Minibinder variants against prolyl-tRNA synthetase

Target, prolyl-tRNA synthetase: MEENEKKIQDVLAKLDERQINYEMQRHPAVDRIDQIADLNLIHPETAAKNLFLRDDKHQHYYLVSIMPQKRVDLKAFRKEIGARHLSFASAEDMEKYLALRPGSVTPMGALNDTEHQVQVYLDQDFQGGLIGVHANANTATVWLDADVLSAFLTEYGCRVAYAAI

Starting binder: MSRGELTFEEAVRILRELAKKYDEEILRRIYELAKREPYSRREMKRLRKLFYQGAQSFGFKDIQKLRVILRFLEERYERYMRRQ

Predicted starting complex, target first:
């Protein structure tokens, strides 16, 4: 709980320091299935789905944000980016490279990738519009211009590109 | 609005429906492993890993369903283990 708040505040502070416009929503964890119907995101159509992937030699790591209504085809995606066979990275990889807990995958995790081992891909369908991403905890989402997010991450040294997904 | 409490049968039904809705191998694995209690320690560990991997692939509300269900199954597992 307090760990999540610290991670959220660290992200917001970085955005505020750069005077980036964003909209933020908190959505605390719920304990019951019937509470889920009331968890309505303010911009659900742009709240990205995020995957943390690795190649079959565990040498290349990818953080991929896609439009929420799309299904990802990992075979097609790896061919698009010229990668080897892809699978989900482990919980250990997530902690090691992104300092994120399971269930909290977000491109904002790349801010913690100090050795720049992770390549971020944003679905090109976000280009020119909003993207919603977790603020390094699954209890808060920030929405901002996708090009601004890309530039923001790049300013921190993150490897970021758009891709057809 | 009534009880709101999840039953084991309801949890398994939701996992089955998610596996059908998304047609994802990871969700089928989650459903197949979760549908029968009691779990061994190894099975609970595997189940946690699968839930984590599955949670990466879905929309916001379905991820919340998976998170609630995992917590529910963990609590049932802990209660069972204490009785042994």
């Amino acid at each position: 709980m307090e760990e999540n708040e610290k991670k959220i505040q660290d992200v917001l502070a970085k955005l505020d320091e750069r005077q980036i416009n964003y909209e933020m929503q908190r959505h605390p964890a719920v304990d019951r299935i019937d509470q889920i119907a009331d968890l309505n995101l303010i911009h659900p159509e742009t709240a990205a789905k995020n995957l943390f992937l690795r190649d079959d030699k565990h040498q290349h790591y990818y953080l991929v944000s896609i439009m929420p209504q799309k299904r990802v085809d990992l075979k097609a995606f790896r061919k698009e980016i010229g990668a080897r066979h892809l699978s989900f990275a482990s919980a250990e990889d997530m902690e090691k490279y992104l300092a994120l807990r399971p269930g909290s995958v977000t491109p904002m995790g790349a801010l913690n990738d100090t050795e720049h081992q992770v390549q971020v891909y944003l679905d090109q369908d976000f280009q020119g519009g909003l993207i919603g991403v977790h603020a390094n905890a699954n209890t808060a989402t920030v929405w901002l211009d996708a090009d601004v997010l890309s530039a923001f991450l790049t300013e921190y040294g993150c490897r970021v590109a758009y891709a057809a997904i | 609005m009534s009880r709101g409490e999840l039953t084991f049968e309801e949890a398994v039904r939701i996992l089955r429906e998610l596996a059908k809705k998304y047609d994802e191998e990871i969700l089928r694995r989650i459903y197949e492993l979760a549908k029968r209690e009691p779990y061994s320690r190894r099975e609970m560990k595997r189940l946690r890993k699968l839930f984590y991997q599955g949670a990466q692939s879905f929309g916001f509300k379905d991820i919340q369903k998976l998170r609630v269900i995992l917590r529910f199954l963990e609590e049932r597992y802990e209660r069972y283990m204490r009785r042994q």

All structures were predicted, and each binding outcome was computed from the modelled interface rather than measured.

1. S57W/F60L was predicted to bind far worse than the starting binder, which remained the reference. In that design, binder S57 on helix 3 grazed target K49 and F88, while F60 on helix 4 packed against target H27, L39 and L41. The mutant could not be placed reliably. Crowding by tryptophan or loss of the phenyl ring could have been responsible.

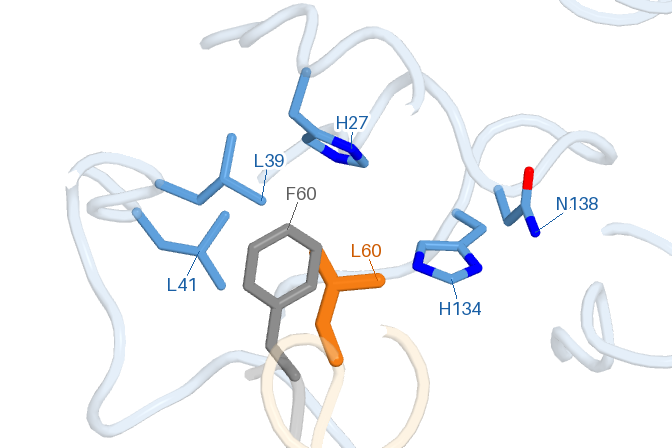
F60L overlaid on the reference pose, with the old side chain gray, the new one orange, and target residues including H27, L39 and L41 blue. In every panel, a dashed line is a polar contact in that particular model; the text counts only contacts that most of the models share.

2. With I14L/R67V, predicted affinity was much lower, and neither edit was kept. Binder I14 on helix 1 had rested against target I33, and R67 on helix 4 had only brushed target N138. No dependable pose emerged, and these sparse contacts did not explain so large a drop.

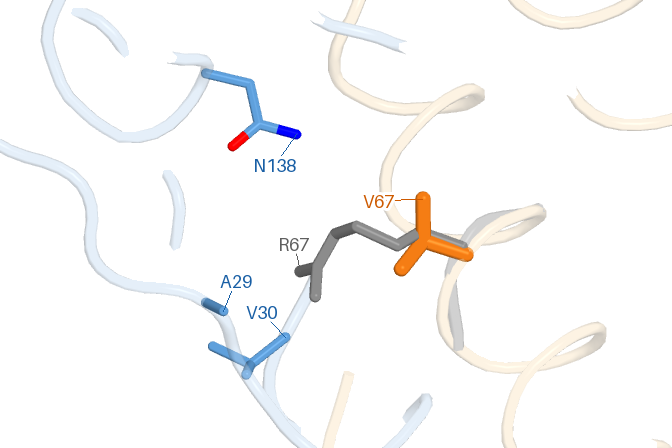
R67V on the reference pose, beside target A29, V30 and N138.

3. Q56N/K65N was predicted to bind much more weakly and was dropped. Binder Q56 on helix 3 had hydrogen-bonded to the backbone of target F52 and lain against F88 and V105. Binder K65 on helix 4 had covered target I33 and I36. The mutant's placement was uncertain, but asparagine is shorter than either original residue and may have fallen short of these partners.

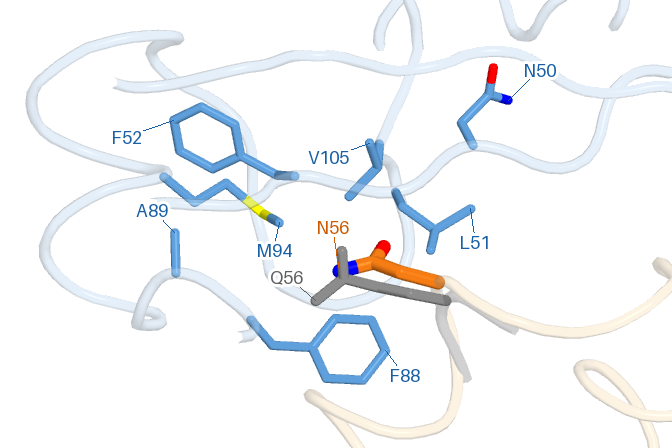
Q56N on the reference pose, with target residues including F52, F88 and V105.

4. The modelled interface deteriorated sharply with F60L/R71Y, so the reference stood. Binder R71 on helix 4 had formed a salt bridge with target D31, which neutral tyrosine cannot reproduce. Leucine also offered less surface to target H27, L39 and L41. No trustworthy pose was available to show what either edit did.

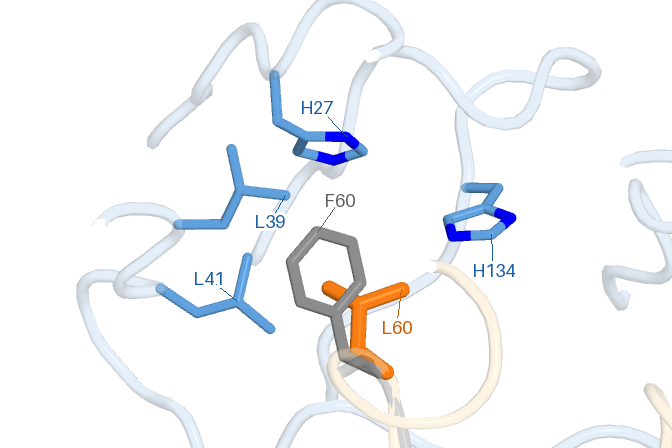
F60L superimposed on the reference pose, near target H27, L39, L41 and H134.

5. F60I/K65Q gave far lower predicted affinity and was set aside. Its binding geometry was unresolved. Isoleucine branches close to the backbone and may have fitted poorly where the flat ring had met target H27, L39 and L41. Glutamine offered less hydrocarbon than lysine for covering target I33 and I36.

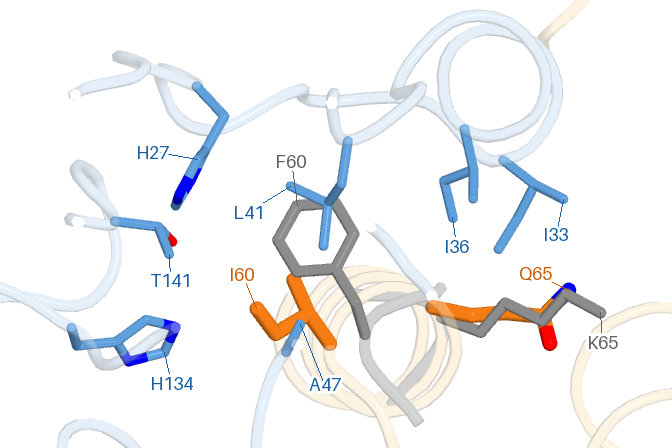
F60I/K65Q on the reference pose, with target residues including H27, I33, I36 and L41.

6. F60L/V68I was predicted to bind worse, leaving the reference unchanged. Binder V68 on helix 4 had nestled against target V30, D31, R32 and I33. An extra carbon could have crowded that stretch, but the mutant had no reliable pose, and the loss of the ring at binder position 60 was an equally plausible cause.

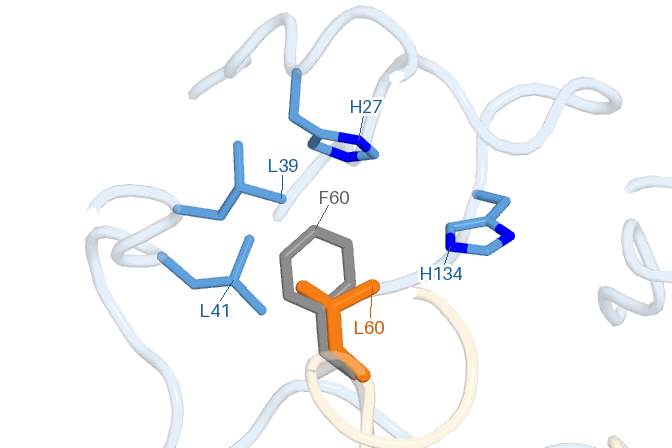
F60L laid over the reference pose, facing target H27, L39, L41 and H134.

7. For Q56M/K65Y, predicted binding was much weaker, and both edits were discarded. The model found no convincing placement. Methionine has roughly the reach of glutamine but lacks its amide for bonding to the backbone of target F52. A rigid tyrosine may also have suited target I33 and I36 less well than flexible lysine.

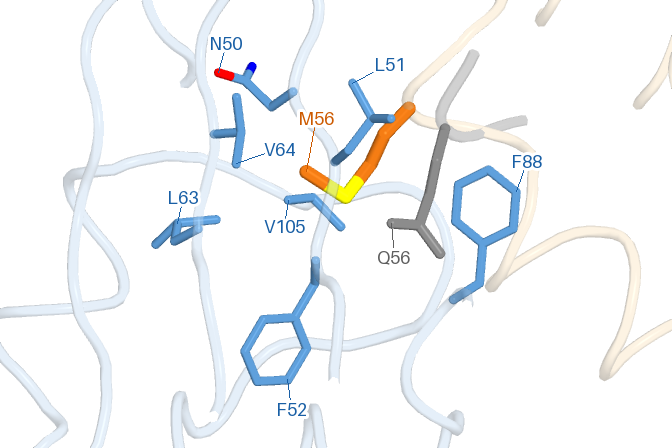
Q56M on the reference pose, among target residues including L51, F52, F88 and V105.

8. S57L was predicted to bind far more tightly and became the reference. Where serine had only skimmed target K49 and F88, leucine packed against target V72 and F88, and its backbone hydrogen-bonded to target K49. The gain belonged to this edit alone. The larger nonpolar side chain probably filled space beside the target's aromatic ring and steadied the end of binder helix 3.

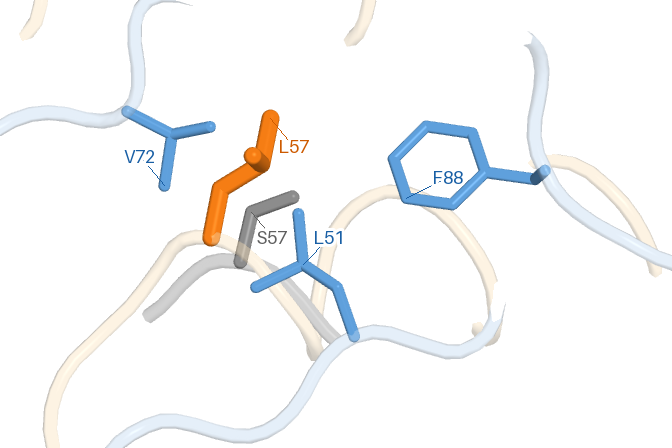
S57L with target L51, V72 and F88.

9. R67V, made on the S57L reference, lowered predicted affinity greatly and was not retained. In this background, binder R67 had hydrogen-bonded to the backbone of target G103 and leaned on N138. The mutant could not be positioned with confidence. Valine probably lacked the reach for these contacts, and its branching may have destabilized helix 4.

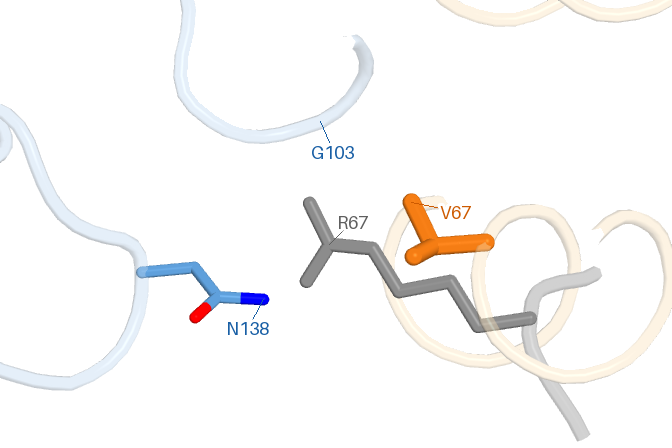
R67V on the reference pose, next to target G103 and N138.

10. The modelled interface improved greatly with A55M/I63K, and both edits joined S57L in the reference. Binder position 55 on helix 3 made no persistent target contact before or after. On helix 4, I63 had made none either, and K63 just reached target H134. Elsewhere, binder Y52 gained packing against target G103, while R67 left target G103 and N138 to rest on A29 and hydrogen-bond to the V30 backbone. The edited residues' own contacts did not explain the gain, and neither edit could be credited separately.

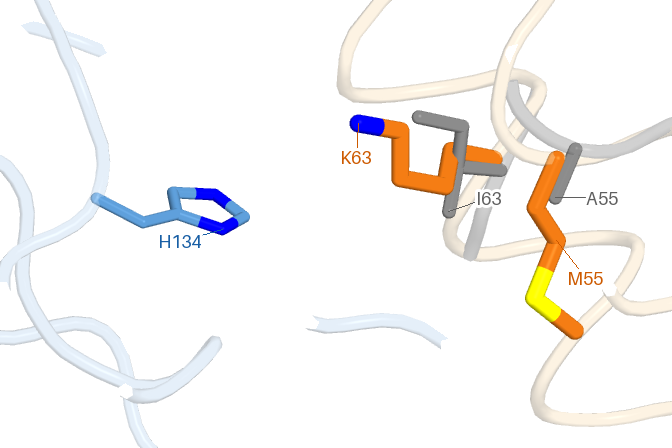
A55M/I63K with target H134.

11. Q53V/F60L was predicted to bind far worse and was not carried forward. Both positions kept their partners: target F88 for binder residue 53 on helix 3, and target H27, L39 and L41 for residue 60. Binder K61 even gained contact with target L39. However, binder L57 lost its packing against target V72 and F88, and Y52 lost target G103. The smaller side chains may have shifted how helix 3 sat.

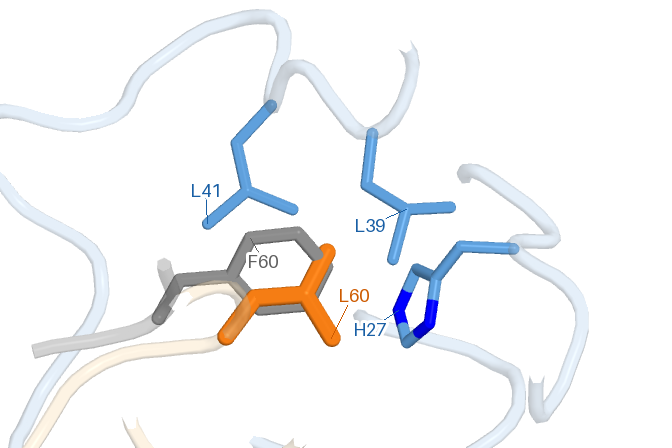
F60L against target H27, L39 and L41.

12. Predicted affinity was about the same with F60P/K61R, so the reference was kept. Binder P60 retained target L41 but exchanged H27 and L39 for A47 and H134. Binder K61 had packed against target I36 and hydrogen-bonded to N40 and the A37 backbone. R61 instead bonded to the backbones of target I36 and L39, packing against both and L41. Binder K63 gained hydrogen bonds to target G103 and H134, as did Q64 to target V30. These may have offset binder L57 losing its interactions with target K49 and F88, and Y52 losing target G103.

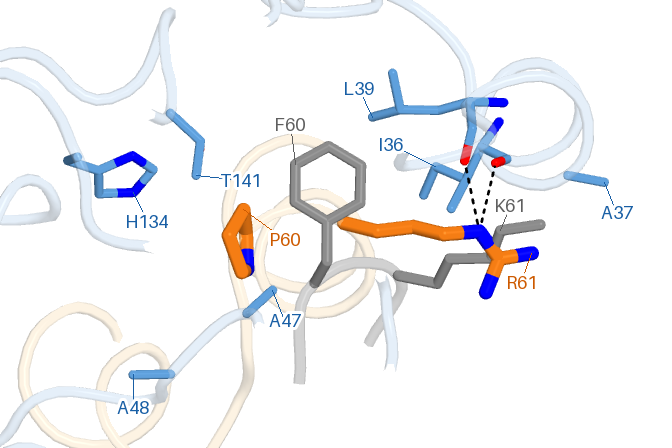
F60P/K61R with target residues including I36, A37, L39, A47 and H134.

13. F58V/R67M was predicted to bind better, and both edits entered the reference. Binder loop residue 58 touched target K49 only lightly in either form. M67 gave up arginine's contacts with target A29 and V30 and settled against N138. Further packing appeared between binder Y52, F60 and K61 and target A91, H134 and N40, respectively, although Y52 lost target G103 and L57 lost target V72. The binder may have seated more favorably, through either edit or both.

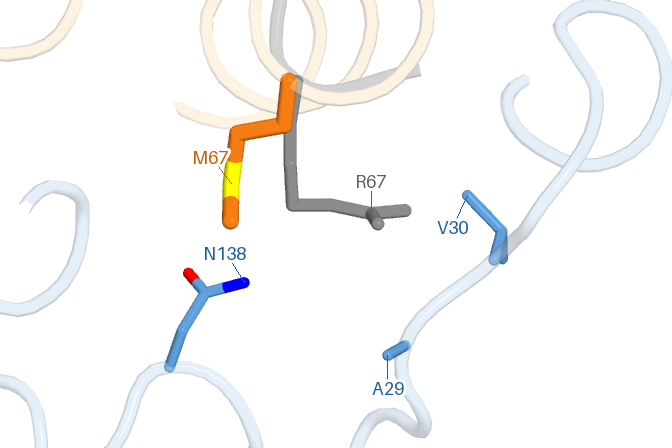
R67M with target A29, V30 and N138.

14. I26V/K63R left predicted binding essentially unchanged and was not adopted. Binder residue 26 on helix 2 stayed in marginal contact with target F88. In the current reference, binder K63 packed against target G103 and hydrogen-bonded to its backbone, H134 and N138. Arginine kept the G103 packing and the H134 bond, while binder M55 gained contact with target G103, perhaps compensating for the lost bonds.

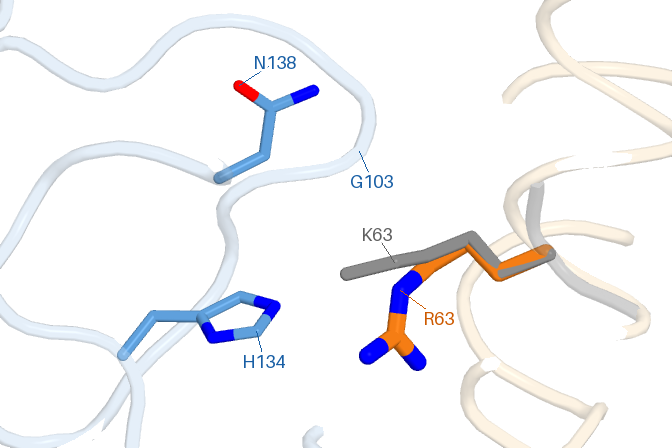
K63R with target G103, H134 and N138.

15. With Q56I/F60A, the modelled interface deteriorated severely, and the reference stayed. Binder Q56 had bonded to the backbone of target F52 amid L51, F88 and V105, and F60 had contacted target H27, L39, L41 and H134. No credible pose was obtained. Losing the amide, the ring or both probably accounted for the decline.

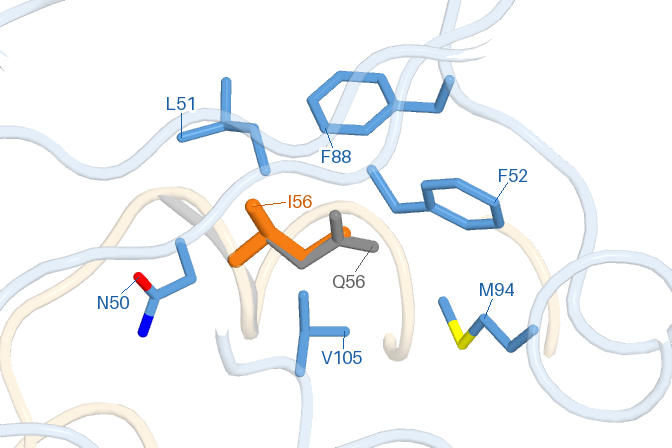
Q56I on the reference pose, with target residues including L51, F52, F88 and V105.

The best design overall was mutant 13, which carried A55M/S57L/F58V/I63K/R67M. It had a confidently modelled interface and was predicted to bind far better than the starting binder.

Final sequence: MSRGELTFEEAVRILRELAKKYDEEILRRIYELAKREPYSRREMKRLRKLFYQGMQLVGFKDKQKLMVILRFLEERYERYMRRQ

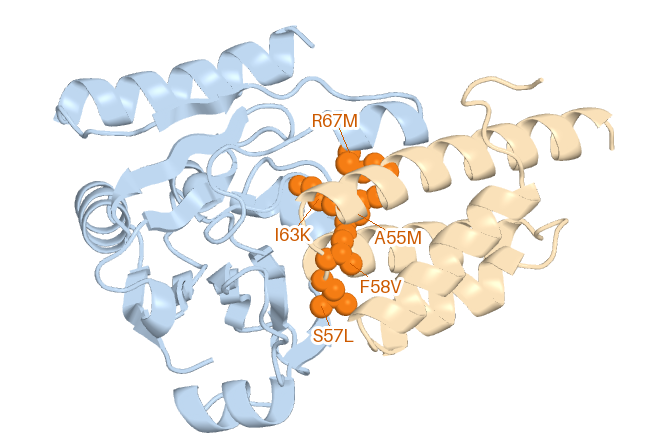
The final complex, with the target pale blue, the binder pale orange and side chains that differ from the start as orange spheres.

Against this target, the predictions favored an interface carried by binder helices 3 and 4. The clearest preference was for leucine at binder position 57, beside target F88. The best design also kept a glutamine at 56 to bond with the backbone of target F52, and a phenylalanine at 60 against target H27, L39 and L41. Either lysine or arginine served at 63, near target G103 and H134. Position 67 suited a long, flexible side chain, with no apparent need for charge. Binder K61, Q64, K65 and V68 covered the surface around target I33 and I36, while salt bridges joined binder E24 to target R71 and binder R71 to target D31.

The predictions argued most directly against valine at binder position 67. They also disfavored replacing binder Q56 or K65, or placing leucine, isoleucine or alanine at 60, though those edits were only tested in pairs. The ring at 60 was not indispensable, since proline there, together with arginine at 61, left predicted affinity about level.